# A minibinder against the catalytic domain of uvp1

A phenylalanine stood out on one helix of the target, the resolvase/invertase-type recombinase catalytic domain of Escherichia coli protein uvp1. It lay at one end of a strip of leucines and isoleucines covered by an 89-residue minibinder. Every structure and every effect on binding described here was computed, not measured.

Target sequence: MIIGYARKSTHLQDVTHQVDELTKAGCEQIYHEQISRGGSKRAKNGAPELENCLKALREGDTLVVWALDRLGGSLSQVITLLDDLKKRGITFIAIKDRIDTSAPVIGEIYTHLMAIFSNFERNRNIERTRSGLAAARARG

Starting binder: MTLKELKKKALLQTVEKEGLEGKEIISPEEGDAFSEEYERRHLKLLKENNVPNPEMGAGFMAFVVRMLFKESGGNYRMVVNLILKLFSQ

This is the structural model for those sequences.
Amino acid sequence: MIIGYARKSTHLQDVTHQVDELTKAGCEQIYHEQISRGGSKRAKNGAPELENCLKALREGDTLVVWALDRLGGSLSQVITLLDDLKKRGITFIAIKDRIDTSAPVIGEIYTHLMAIFSNFERNRNIERTRSGLAAARARG
Amino acid sequence: MTLKELKKKALLQTVEKEGLEGKEIISPEEGDAFSEEYERRHLKLLKENNVPNPEMGAGFMAFVVRMLFKESGGNYRMVVNLILKLFSQ
Repeated sequence: MIIGYARKSTHLQDVTHQVDELTKAGCEQIYHEQISRGGSKRAKNGAPELENCLKALREGDTLVVWALDRLGGSLSQVITLLDDLKKRGITFIAIKDRIDTSAPVIGEIYTHLMAIFSNFERNRNIERTRSGLAAARARG
Repeated sequence: MTLKELKKKALLQTVEKEGLEGKEIISPEEGDAFSEEYERRHLKLLKENNVPNPEMGAGFMAFVVRMLFKESGGNYRMVVNLILKLFSQ
């Protein structure tokens, strides 16, 4: 089954364009986030329609989005989700980014992405520790 | 050439083209421009070396580079050196 997911961006362009592109890509069902006017604790808890979409997906299905950044606002969120989809046997397509994880080269790409992310997080933690120590010393 | 060597070559070409080495912190616009130039150069090298699905490989790396600049607060040297080290093995 080919399932689409759309998320409204902060840009004026709305979910309608994404739904059109997902429909052209052959999506049989499309989940999309709705932003309530209150914007309160539901927005704080992230993406409930993405959670529903992930629950509906089964091995052999395909998840289609417009772009990678629709999966999450951080590299960690995107990489973690991509790894989960791989483990579940779910193909992922990002139309704008021209990504299709059924391609044979995907395994080596994932190895490089995981290595980059792991080393990035390690360097961030080291830099935060050094900056805190330097500030304390400067105050005397 | 290996996939690591192509990524490294594209990165070094992008570093030379963008001329940002003198900056400690780059702007979001500079990070986006760097990532777009990297994608173009990486894609060209992948195609020249008959790598399957070259648009996907270039697209993934460009996304990662852009997010690294964003999440590091534009820390140019840290991002470039991290990637260079990983692809110099």

Binder helix 3 ran along this strip, from M56 on target I99 to E71 on that phenylalanine, F120. Helix 4 covered target A115 to N123, and helix 1 met target E108 and H112.

## Helix 1 and the hydrophobic centre

K7->E was a poorer predicted binder than the start and was dropped. Glutamate packed against and hydrogen-bonded to target H112 just as lysine had, so the local contacts did not explain the result. Elsewhere, binder M61 and V64 left target I116, which may have contributed.

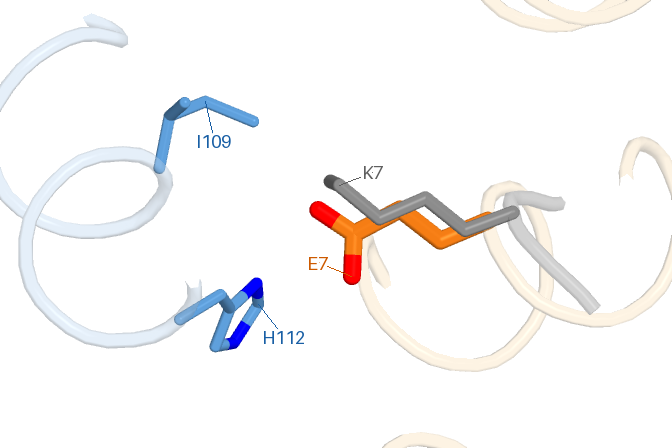
K7->E beside target I109 and H112, with the old side chain gray, the new one orange and target residues blue. Each close-up shows one of several predicted models, with close polar atoms joined by dashes; the discussion ignores those that don't recur across predictions.

F60->I/L82->T/L86->V gave a predicted gain and became the best design so far. The smaller I60 kept target I99, I109 and L113 but gave up target L68, L82 and I106. Binder T82 stayed against target N119 and F120 and added a hydrogen bond to N123, while binder V86 also reached N119. A small hydroxyl side chain plausibly suited these asparagines, but no single edit could be credited.

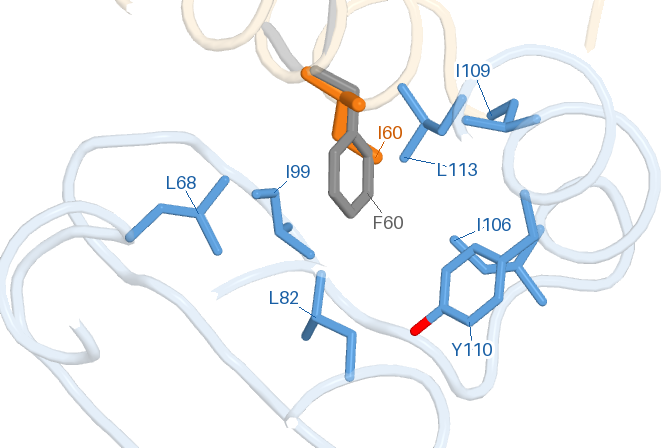
F60->I among target L68, L82, I99, I106, I109, Y110 and L113.

On this new background, K7->E left predicted binding about the same and was not kept. Glutamate restored a hydrogen bond to target H112 that the lysine no longer made, but binder F87 lost touch with that histidine, perhaps offsetting it.

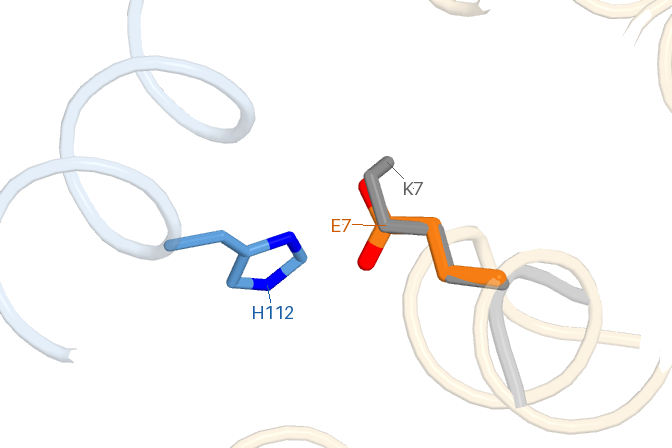
K7->E beside target H112.

## The loop and the start of helix 3

N53->A was expected neither to help nor to hurt, and was set aside. The loop asparagine had only grazed target A103, P104 and V105, and alanine still brushed the first two, so there was apparently little to lose.

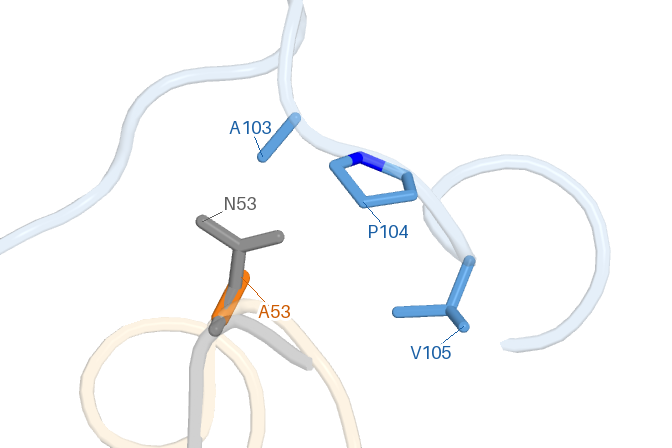
N53->A near target A103, P104 and V105.

L6->I/M56->G/T82->L was predicted to destabilize the complex and was discarded. Binder position 6 made no lasting contact either way. Glycine removed the methionine's packing against target I99, D100 and I106, and may also have loosened the helix. Leucine at binder position 82 exchanged the hydrogen bond to target N123 for contact with I116. The missing methionine was a plausible cause, though this mutant did not isolate it.

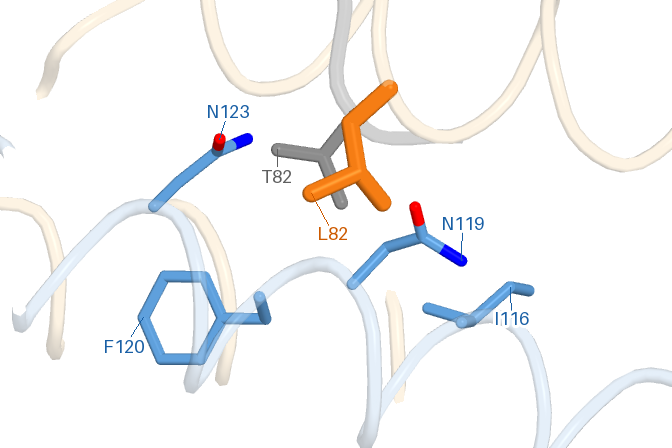
T82->L against target I116, N119, F120 and N123.

## The flanks of the hydrophobic strip

K7->E/G57->V/I83->L was a slightly better predicted binder, and all three edits were carried forward. Binder E7 hydrogen-bonded to target H112, and binder L83 rested on target I116 as isoleucine had. Valine at position 57 lay against target V105 and I109, where glycine had hardly reached I109. Filling that hydrophobic gap seemed the likeliest benefit, since K7->E alone had not helped, but the valine was never tested separately.

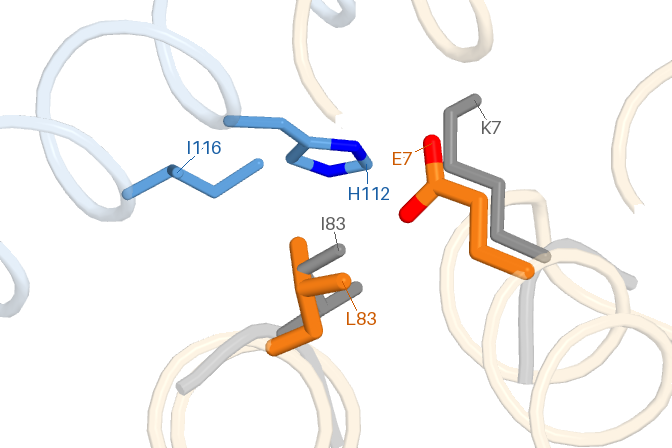
K7->E and I83->L with target H112 and I116.

L3->K brought a predicted loss, so leucine stayed. It had lain across target E108, I109 and H112, whereas lysine made only a salt bridge to E108. Binder V57 also lost target V105 and I109. An ion pair at the edge probably could not repay that much nonpolar packing.

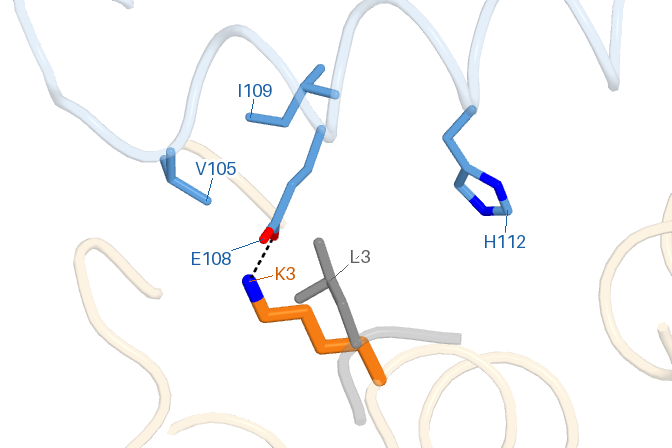
L3->K near target V105, E108, I109 and H112.

G59->S was predicted to stabilize the complex and joined the best design so far. Glycine had made no lasting contact, while serine touched target D97 and hydrogen-bonded to its backbone. Binder E55 also settled against target R98. The gain belonged to this one edit, most likely because a short hydroxyl side chain could reach an available backbone group without disturbing its neighbours.

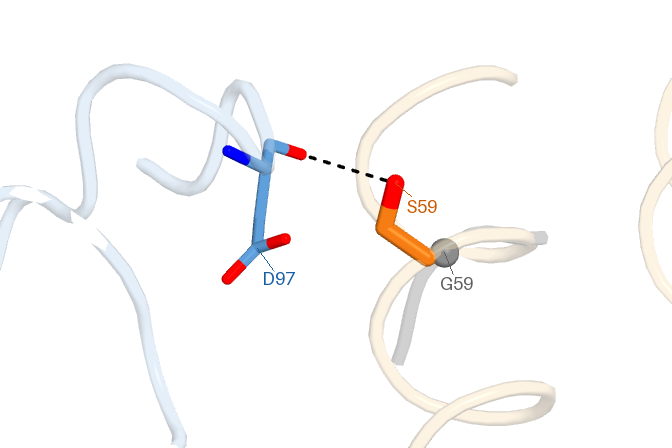
G59->S beside target D97.

K4->Y made no appreciable difference to predicted binding and was not adopted. Both side chains leaned on target H112, and the aromatic ring found no additional partner.

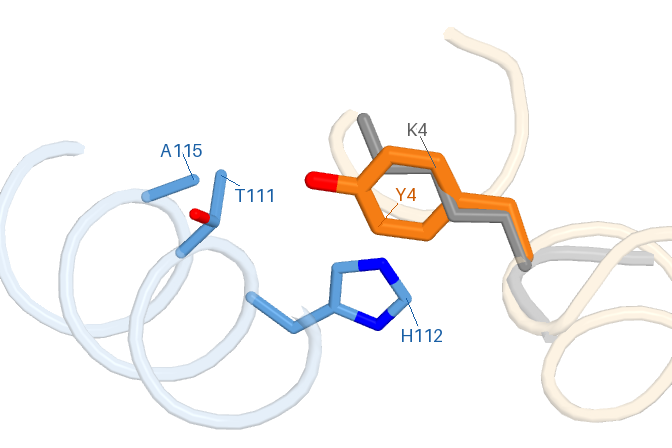
K4->Y near target T111, H112 and A115.

## Along helices 3 and 4

L3->H/I60->L/E71->W was a far poorer predicted binder and was rejected. Binder E71 had hydrogen-bonded to the backbone of target L75 and formed a salt bridge with R124. Tryptophan touched target D69, L75 and F120 but supplied neither polar interaction. Binder H3 hydrogen-bonded to target E108 and traded H112 for I109, while binder L60 kept the partners of isoleucine. Losing the glutamate looked the most costly, although the other edits may have shared the blame.

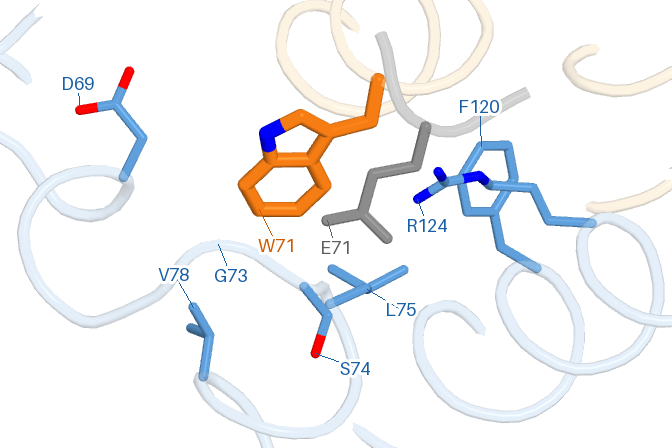
E71->W among target D69, G73, S74, L75, V78, F120 and R124.

M56->Y/E71->L/T82->Q produced a large predicted loss and went no further. Binder L71 retained only target F120, again without the backbone hydrogen bond or salt bridge. The bulky Y56 kept target I99 but left D100 and I106 for T101, V105 and a hydrogen bond to Y110. Nearby, binder S59 lost its bond to target D97. Binder Q82 still bonded to target N123 but no longer packed against N119 or F120. Disturbing both ends of helix 3 may explain the size of the loss.

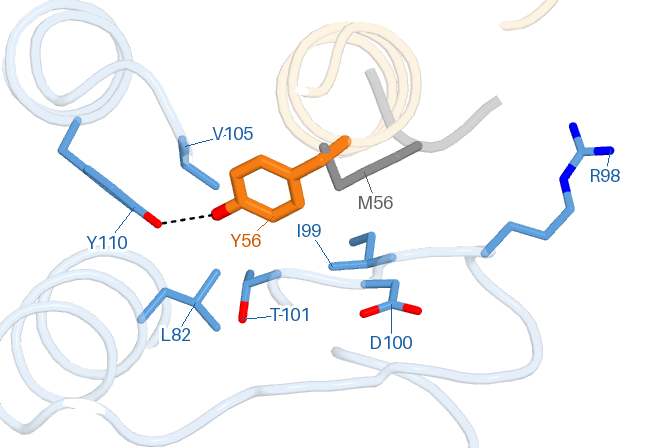
M56->Y among target L82, R98, I99, D100, T101, V105 and Y110.

M56->A/M78->K/T82->L was expected to hurt, leaving the best design so far unchanged. Alanine reached only target I99, and the bond from binder S59 to target D97 disappeared again. Binder K78 replaced packing along target N123, R124 and E127 with a salt bridge to E127. Leucine at binder position 82 once more swapped the bond to target N123 for contact with I116. The reach of the two methionines was probably worth more than the new charge pair.

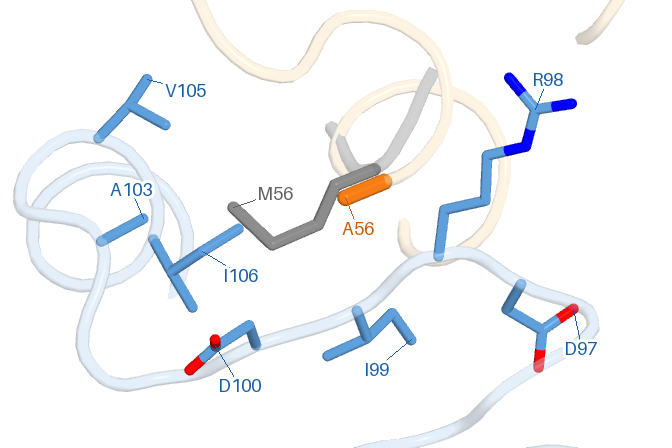
M56->A near target D97, R98, I99, D100, A103, V105 and I106.

N53->L/F63->Y/M78->S was predicted to destabilize the complex and was not retained. Binder L53 gained contact with target A103, but binder S78 was too short to hold any of the methionine's partners. Tyrosine at position 63 kept target L68 and V78 while losing D69. Either the vacancy at position 78 or a hydroxyl in a largely nonpolar spot could have been responsible.

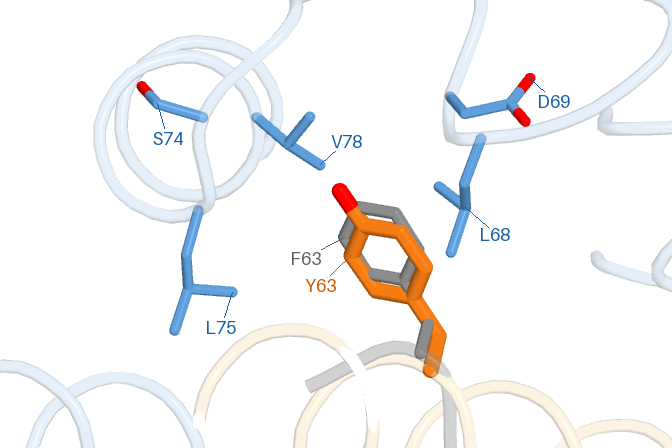
F63->Y beside target L68, D69, S74, L75 and V78.

## The asparagine patch and the loops

With L20->F/A62->G/T82->L, predicted binding held about level, and the mutant was not kept. Binder positions 20 and 62 had no steady hold on the target before or after. Binder L82 gained target I116 and lost the hydrogen bond to N123. That exchange appeared roughly even, suggesting that the earlier mutants containing it had suffered mainly from their other edits.

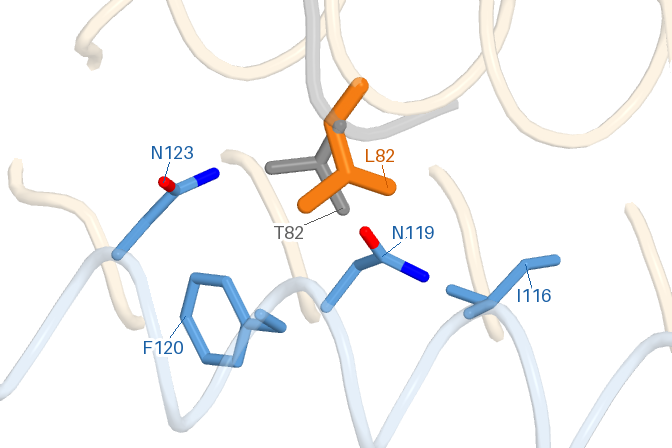
T82->L with target I116, N119, F120 and N123.

P52->Y was predicted to be neutral, and proline remained. Either residue only skimmed target V105, so the larger ring added little to the interface from this loop.

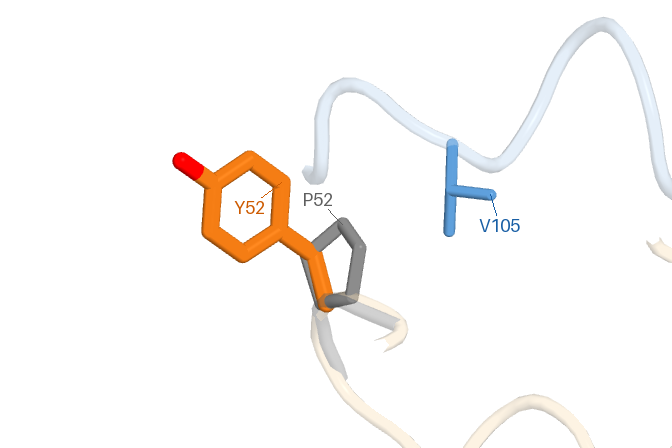
P52->Y near target V105.

## The interface as a whole

The best design overall carried K7->E/G57->V/G59->S/F60->I/L82->T/I83->L/L86->V. It was a far better predicted binder than the start, with a confidently modelled interface.

Final binder: MTLKELEKKALLQTVEKEGLEGKEIISPEEGDAFSEEYERRHLKLLKENNVPNPEMVASIMAFVVRMLFKESGGNYRMVVNTLLKVFSQ

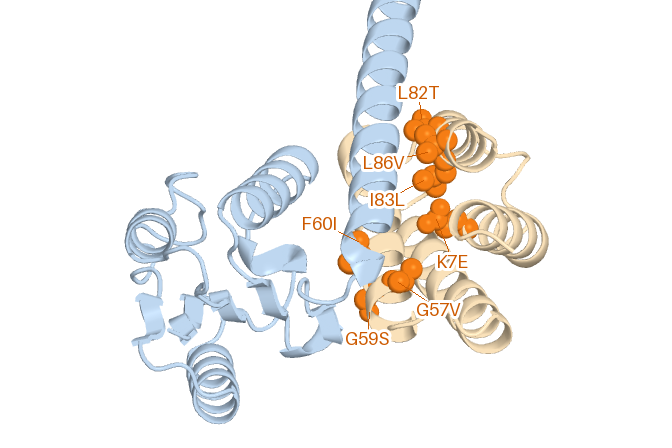
The final complex, with the target pale blue, the binder pale orange and side chains that differ from the start as orange spheres.

The predictions favored a hydrophobic face on helix 3 with a polar anchor toward each end. Binder M56, V57, I60, F63, V64, M67 and L68 covered the target's nonpolar strip. A small hydroxyl side chain at position 59 engaged the backbone of target D97, and glutamate at 71 linked the backbone of target L75 with R124. Beside this face, the preferred binder had leucine at 3, a long nonpolar side chain at 78, threonine or leucine at 82, and hydrophobic residues at 83, 86 and 87 over target I116.

The predictions argued against trading packing for a salt bridge at binder position 3 and probably at 78. They also disfavored shrinking either methionine at 56 or 78, putting tyrosine at 56 or 63, and making 71 hydrophobic, although those warnings came only from combined edits. The edits tried alone at binder positions 4, 52 and 53 offered no predicted advantage.